Scientist: The target is YbeY, an endoribonuclease from a Bacillota bacterium, possibly a single domain of it. The site spans strands, a helical patch and neighbouring loops, and the binder is an antibody Fv.

Target sequence: MQLQLFYEQEFEGAGDLAFLVNQTAQAVEEAFSTSFPKECYNVIVASEGLVRQLNRDFRHNDSVTDVLSFPLGAGDEITGEIYICWRRVESQAQEYGHSRQREFCFLLVHGILHLLGYDHGEEPNPEMRAMEEKILARLNLGRV

Starting Fv: VH: QVQLVQSGAEVKKPGSSVKVSCKASGGDIRIYLLSWVRQAPGQGLEWMGSIRALLGITNYAQKFQGRVTITADESTSTAYMELSSLRSEDTAVYYCARHPEAALDHWGQGTLVTVSS VL: DIQMTQSPSSVSASVGDRVTITCRASQGVRNFGNWYQQKPGKAPKLLIYANSKLQSGVPSRFSGSGSGTDFTLTISSLQPEDFATYYCQQAYRGVTFGQGTKVEIK

Predicted structure:
């Protein structure tokens, strides 16, 4: 699994997320016992404005959201994109009482699992939730 | 209301180049994954390549690698496809279309390019 | 590249008929299979995305199904406006279209 990190702009307090992105890819591979050699995703750290615009234009929902995943097939390398709203990482980390690093990795895992096909129903998916927790535990970022 | 509006029909000589434009009216081409697809008379659809202007990424179908160049001008919300070394078999309607979820949900009206001596 | 093979290449049908078009990918495309309708002189129109999801504004007589490498477009009761060419497409790895299926009035 190849994850490539981009920043829409400079985000105060984000720092260099490349290590977390790489560790998350490894944790996903370990949790599934596969390297996913054909999965290559762009991960974009985004503003509220960008995620709102994407959500409105492509999901018919004119609101800010925390993570958006787009399956892509427009070349021989990139098979998906994941947009993570940095402002929502900050606010949700504060609201839930954990680190920004944990919240970022949670949203990234959520986005990855959607691209891997855990995108079913509007109800909470217990199987997806269980896999999210398994992956976060490998990053030492579980609910504790 | 996003509309993709393409430039008009063109007649070209073999060996020349063509540059087709695609303007995103009511939208922002910066956030689109935009593809170019062509269709020769009586034939099926053929993907040529795509651009993601936000990330500065272009991808080309292997068949067109070295002959096609796809660019975007974010200030005018316009994408361009240039095809060089034209041959008679390049006679086709050229479409631009956008991807939201690996599907082409909005298409331009098409641009007929005729290559003849 | 993932090859997309449609069957049949053409079908002759009457209004009210059930029409089924199949598409086979040379390798699995997960949930990235799409279906388009094209009428002469017009741009293609998206009907079905993510294997089975109906695009907004498309009549419910159109449905998609399938998984892995095999995908099906079904028109449950053919209408006069449905005589067109239909294309499957994968967007999992690159972009490739099937060769098309022409649905003709008979």

Colleague: Every effect comes from a model's rating of the predicted interface, so structures and outcomes alike are computed, not measured. H: and L: mark the heavy and light chains, each numbered sequentially. Residues without a prefix are the target's.

Scientist: What do L:Y92W and L:R93H do in CDR-L3?

Colleague: The mutant is predicted to destabilize the complex. L:Tyr92 hydrogen bonds to Glu39, whereas tryptophan only rests against it. L:His93 keeps the arginine's bond to the Lys38 backbone and also touches Thr79. The missing hydroxyl or lost positive charge may be the cost.

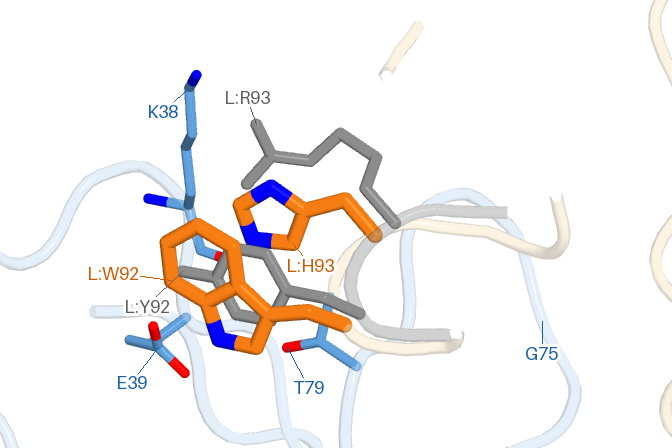
L:R93H and L:Y92W beside Lys38, Glu39 and Thr79, with old side chains gray, new ones orange and target residues blue. The close-ups each come from a single predicted structure, whose polar contacts are dashed; the description keeps to bonds found in a majority of the models.

Scientist: And H:D28N with H:R52H?

Colleague: The predicted effect is negative. In CDR-H1, H:Asn28 only grazes Gln53, to which the aspartate hydrogen bonds. In CDR-H2, H:Arg52 forms a salt bridge with Glu81 and a hydrogen bond to Tyr83. Histidine, shorter and mostly neutral, bonds only to Glu81, probably a poorer match for that acid.

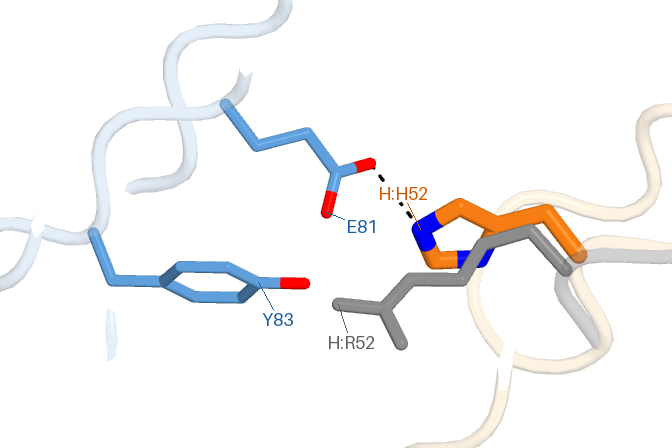
H:R52H with Glu81 and Tyr83.

Scientist: What about H:L54W and H:R98M?

Colleague: They are expected to reduce affinity greatly. In the parent sequence, H:Leu54 lies against Leu50 and Tyr83, and H:Arg98 of CDR-H3 against Phe58. The model cannot place the mutant reliably, so crowding by tryptophan is only a guess.

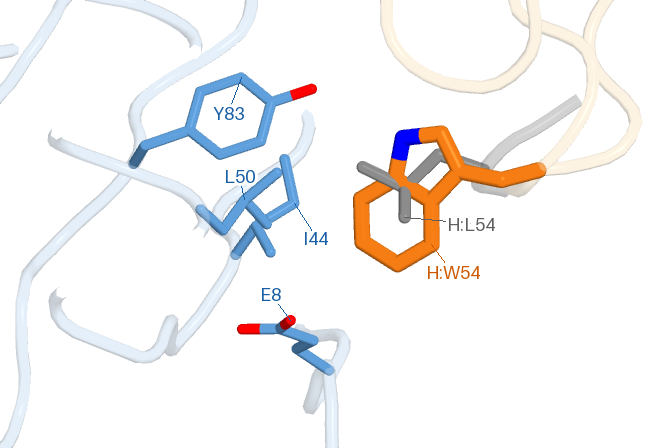
H:L54W with Glu8, Ile44, Leu50 and Tyr83.

Scientist: How does H:L33Y with L:R93K fare?

Colleague: This pair is predicted to stabilize the complex and becomes the parent sequence. In CDR-H1, H:Tyr33 keeps the leucine's contacts with Leu72 and Ala74 and adds a hydrogen bond to Glu81. L:Lys93 leaves Lys38 for Glu77. Both plausibly suit this acidic surface, though their contributions cannot be separated.

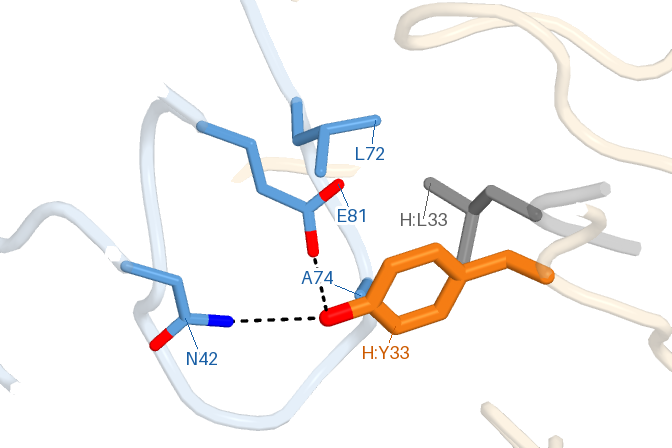
H:L33Y with Leu72, Ala74 and Glu81.

Scientist: What happens with H:I57M and H:A102G?

Colleague: Affinity is expected to fall. H:Met57 in CDR-H2 trades the isoleucine's contact with Phe6 for Ile78. In CDR-H3, H:Ala102 touches Leu72 and makes a backbone hydrogen bond with Pro71. Glycine holds neither, perhaps because it loosens the loop.

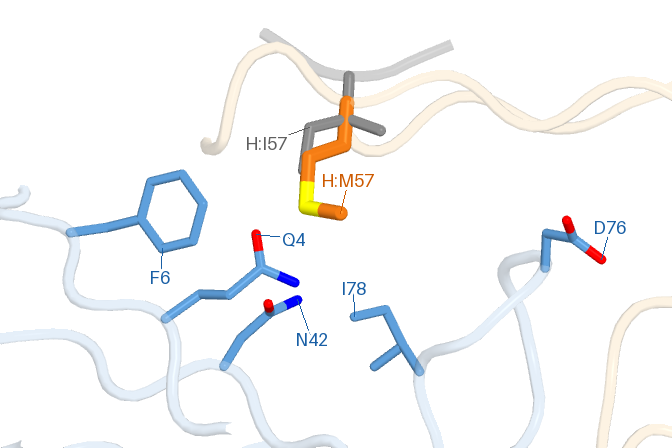
H:I57M with Phe6 and Ile78.

Scientist: And H:Y32R with H:I57Y?

Colleague: Their predicted effect is negative. H:Arg32 stays against Phe58 like the tyrosine and adds a salt bridge with Asp57. H:Tyr57 leaves Phe6 to hydrogen bond with Asn42 and Asp76. Meanwhile, H:Asp28 loses its bond to Gln53, and H:Leu54 leaves Leu50 and Tyr83. The new polar contacts apparently fail to repay those losses.

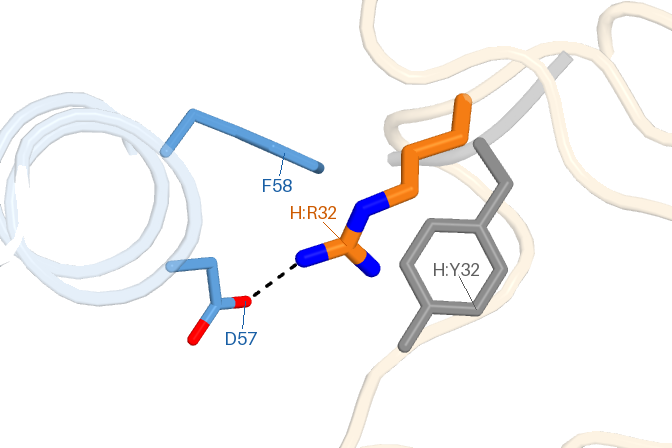
H:Y32R with Asp57 and Phe58.

Scientist: What do H:R52K and H:P100D do?

Colleague: They are expected to enhance affinity, and both enter the parent sequence. H:Lys52 preserves the arginine's links to Glu81 and Tyr83, and H:Asp100 contacts Phe58 as proline does. Nearby, H:His99 gains a hydrogen bond to the Gly73 backbone, and H:Ala102 touches Gly73. Removing proline may let CDR-H3 settle against that loop.

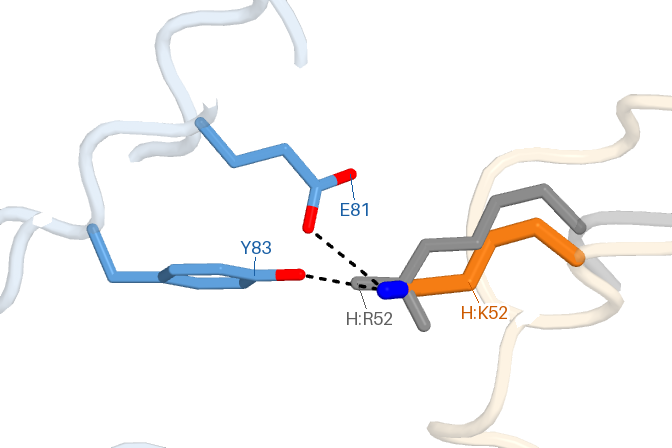
H:R52K with Glu81 and Tyr83.

Scientist: How about H:D28E and H:I31R in CDR-H1?

Colleague: Destabilization is predicted. H:Glu28 loses the aspartate's contact with Gln53, while H:Arg31 touches Leu50 instead of the isoleucine's partners, Gln53 and Leu54. H:Arg98 also leaves Phe58. Longer, charged side chains seem to fit this helical patch less well.

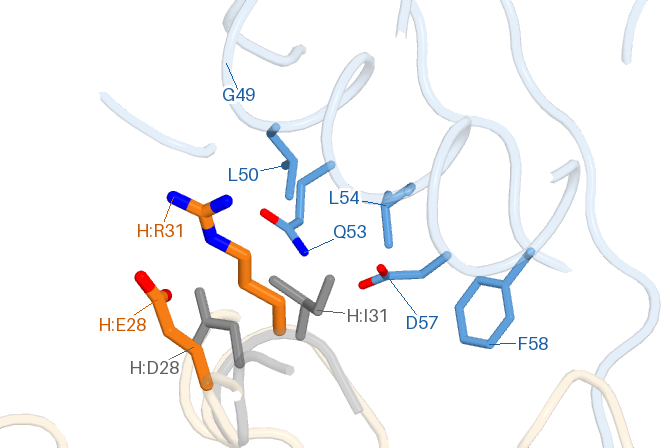
H:I31R and H:D28E with Leu50, Gln53, Leu54 and Phe58.

Scientist: And H:A102Y with L:Y92L?

Colleague: The predicted effect is positive, and the parent sequence takes both. H:Tyr102 rests on Pro71, whereas alanine touches Leu72 and Gly73. L:Leu92 exchanges the tyrosine's contact with Thr79 for a backbone hydrogen bond with Glu77. Further backbone bonds join H:Glu101 to Gly73 and L:Ala91 to Ala74. This pairing probably outweighs the lost salt bridge between L:Lys93 and Glu77.

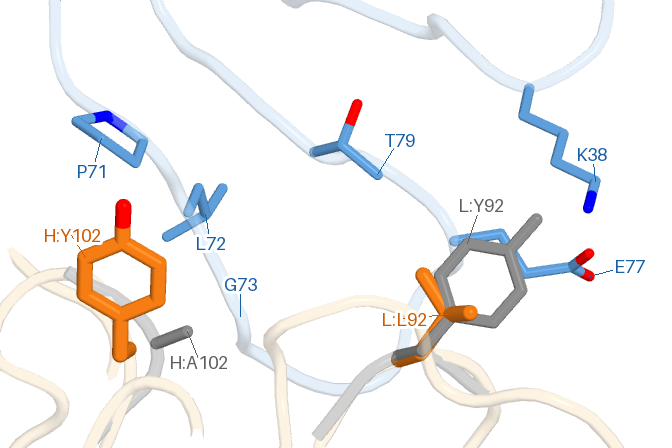
L:Y92L and H:A102Y with Pro71, Leu72, Gly73, Glu77 and Thr79.

Scientist: What comes of L:R30H and L:A91G?

Colleague: Predicted affinity is essentially unchanged, and the parent sequence stays. In CDR-L1, L:Arg30 bonds to the Lys38 backbone and forms a salt bridge with Glu39, while histidine merely touches Lys38. L:Gly91 loses the alanine's contact with Gly73 but keeps its backbone bonds to Ala74 and Gly75, which may matter more.

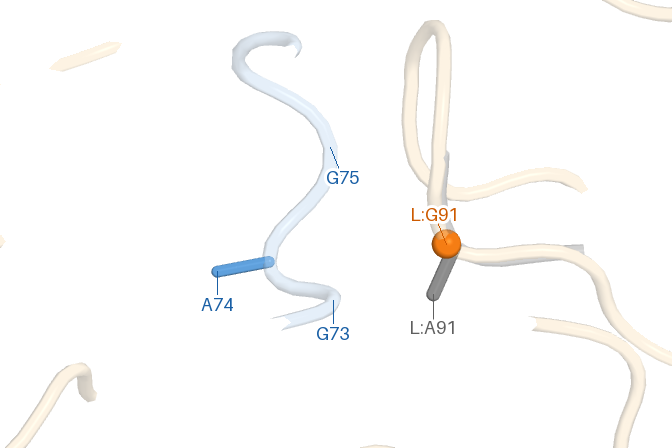
L:A91G with Gly73, Ala74 and Gly75.

Scientist: What about H:L54F with H:I57V?

Colleague: These are predicted to destabilize the complex. H:Phe54 presses on Glu8, Ile44 and Leu50, where leucine makes only glancing contacts. H:Val57 just brushes Asp76, losing the isoleucine's faint contacts with Phe6 and Asn42. H:Leu55 loses Asn42 and Ile44, so the ring may gain its place at its neighbour's expense.

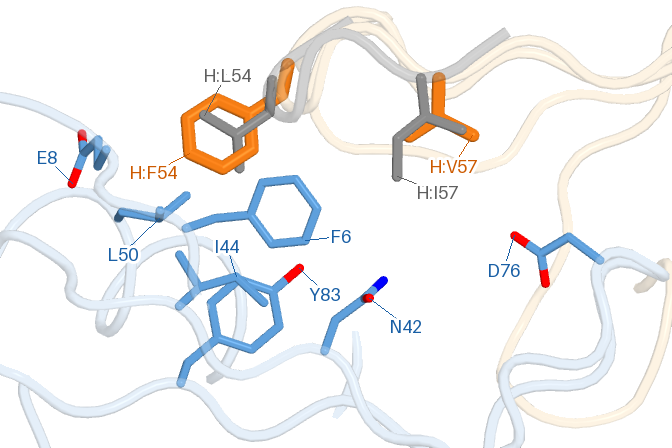
H:L54F and H:I57V with Phe6, Glu8, Asn42, Ile44, Leu50 and Asp76.

Scientist: And H:H99K with L:R30S?

Colleague: The predicted effect is strongly negative. H:Lys99 keeps the histidine's bond to Gly73 but shifts from Ala74 toward Leu72, and L:Ser30 loses both Lys38 and Glu39. The bonds from H:Glu101 to Gly73 and H:Tyr33 to Asp76 disappear too. Since the L:His30 mutant tolerates losing the Glu39 salt bridge, disturbed loop pairing is a plausible cause.

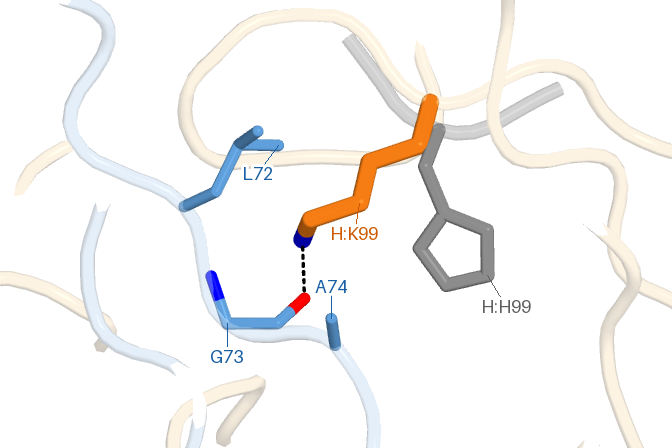
H:H99K with Leu72, Gly73 and Ala74.

Scientist: What do H:L55K and H:R98A do?

Colleague: Affinity is expected to drop sharply. H:Leu55 covers Phe6, Asn42 and Ile44, a largely nonpolar strand surface where lysine could be unwelcome. H:Arg98 has no lasting target contact here but might support its own loop. With no dependable model of the bound mutant, both explanations remain speculative.

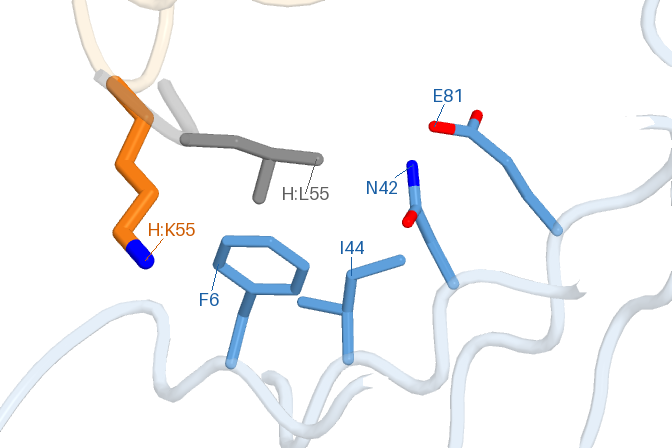
H:L55K laid onto the parent sequence's pose, with Phe6, Asn42, Ile44 and Glu81.

Scientist: And H:L55D with L:L92R?

Colleague: The complex is predicted to be greatly destabilized. H:Asp55 keeps Phe6 and hydrogen bonds to Asn42, but loses Ile44 and sits near Glu81, where like charges probably repel. L:Arg92 gives up the leucine's backbone bond with Glu77 and only skims the loop. H:His99 also loses its bond to Gly73.

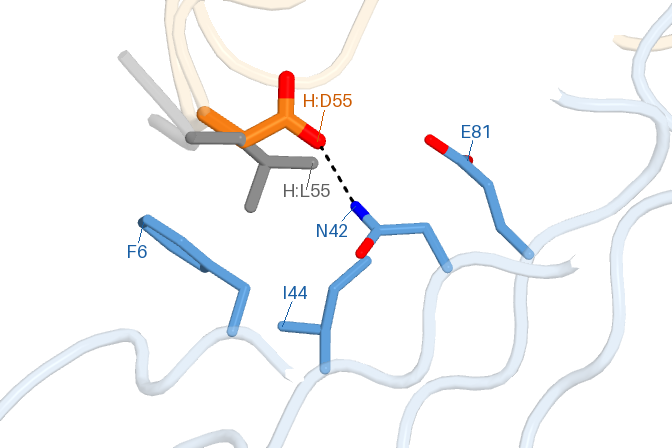
H:L55D with Phe6, Asn42, Ile44 and Glu81.

Scientist: How do H:Y102R and L:F32I fare?

Colleague: A large reduction in affinity is expected. H:Arg102 keeps Pro71 and adds hydrogen bonds to the backbone of Leu72 and Thr79. But L:Phe32 in CDR-L1 lies across Leu72, Gly73 and Thr79, and isoleucine holds none of them. H:Glu101 also loses its bond to Gly73. The arginine seems a poor replacement for that aromatic cover.

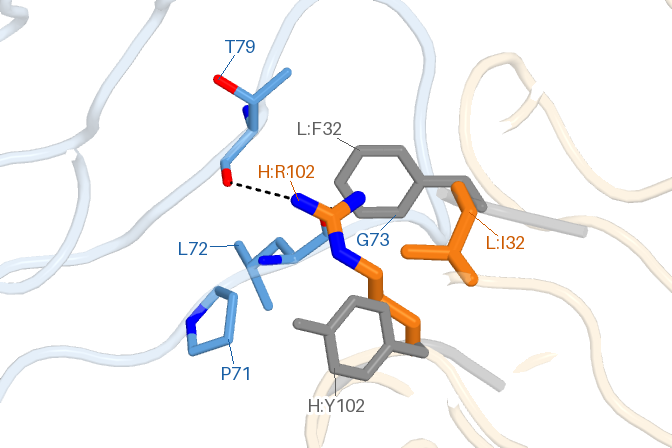
H:Y102R and L:F32I with Pro71, Leu72, Gly73 and Thr79.

Scientist: What about H:I31L and H:Y33V?

Colleague: Here the predicted effect is negative. H:Leu31 keeps Gln53 but swaps Leu50 for Leu54. H:Val33 retains Leu72 and Ala74 but cannot make the tyrosine's hydrogen bond to Asp76. That loss may be the cost, even though H:Asn59 picks up contacts with Gly75 and Asp76.

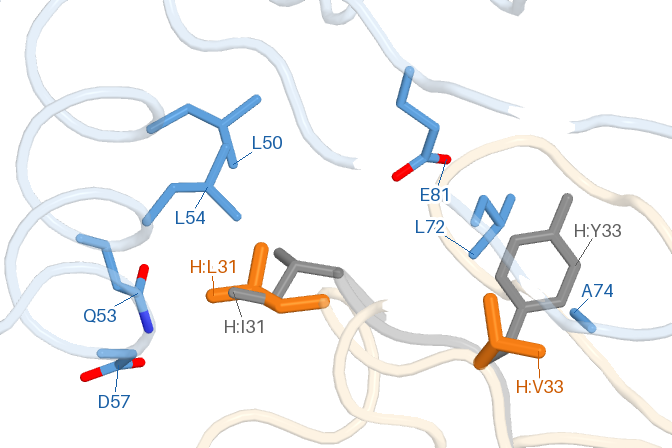
H:I31L and H:Y33V with Leu50, Gln53, Leu54, Leu72 and Ala74.

Scientist: And L:G94A with L:V95A in CDR-L3?

Colleague: They are expected to reduce affinity. L:Ala94 keeps the glycine's backbone bond with Gly75, and L:Ala95 loses only the valine's faint contacts with Ala74 and Gly75. Such small changes do not explain the result well.

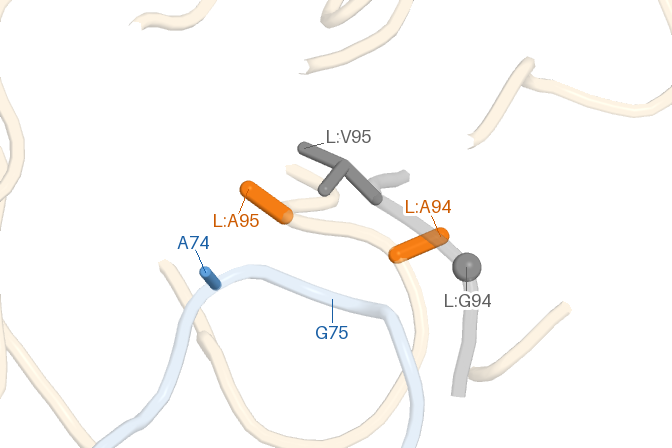
L:G94A and L:V95A with Ala74 and Gly75.

Scientist: Which design is best overall?

Colleague: The one carrying H:L33Y, H:R52K, H:P100D, H:A102Y, L:Y92L and L:R93K. It is predicted to form a far more stable complex than the starting Fv, with a confidently modelled interface.

Final Fv: VH: QVQLVQSGAEVKKPGSSVKVSCKASGGDIRIYYLSWVRQAPGQGLEWMGSIKALLGITNYAQKFQGRVTITADESTSTAYMELSSLRSEDTAVYYCARHDEYALDHWGQGTLVTVSS VL: DIQMTQSPSSVSASVGDRVTITCRASQGVRNFGNWYQQKPGKAPKLLIYANSKLQSGVPSRFSGSGSGTDFTLTISSLQPEDFATYYCQQALKGVTFGQGTKVEIK

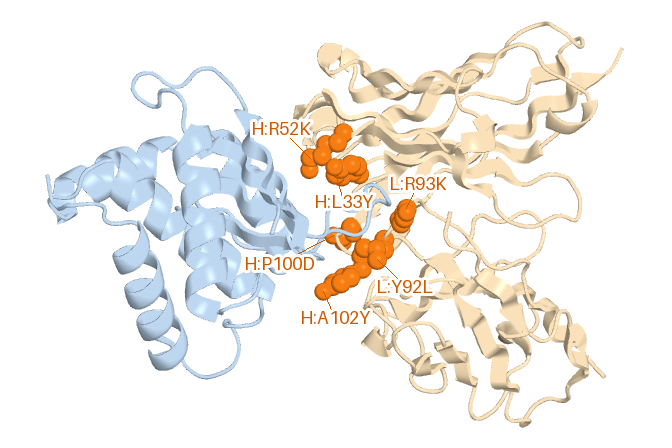
The whole final complex, with the target pale blue, the binder pale orange and side chains that differ from the start as orange spheres.

Scientist: So what does this target want from a binder?

Colleague: The predictions favor backbone pairing with the target's Gly73 to Glu77 stretch, through H:Glu101, L:Ala91, L:Leu92 and L:Gly94, helped by H:His99. Around it they favor aromatic side chains: H:Tyr102 on Pro71, L:Phe32 over Leu72, and H:Tyr33, whose hydroxyl reaches an acid.

They also favor nonpolar H:Leu55 on Phe6 and Ile44, H:Ile31 and H:Tyr32 on the helical patch, and complementary charges, with H:Lys52 at Glu81 and H:Glu101 at Arg59.

They disfavor charge at H:55, bulky rings at H:54, replacing H:Ile57, and new contacts that cost the loop pairing. Because the substitutions come in pairs, each preference for a single position remains an inference.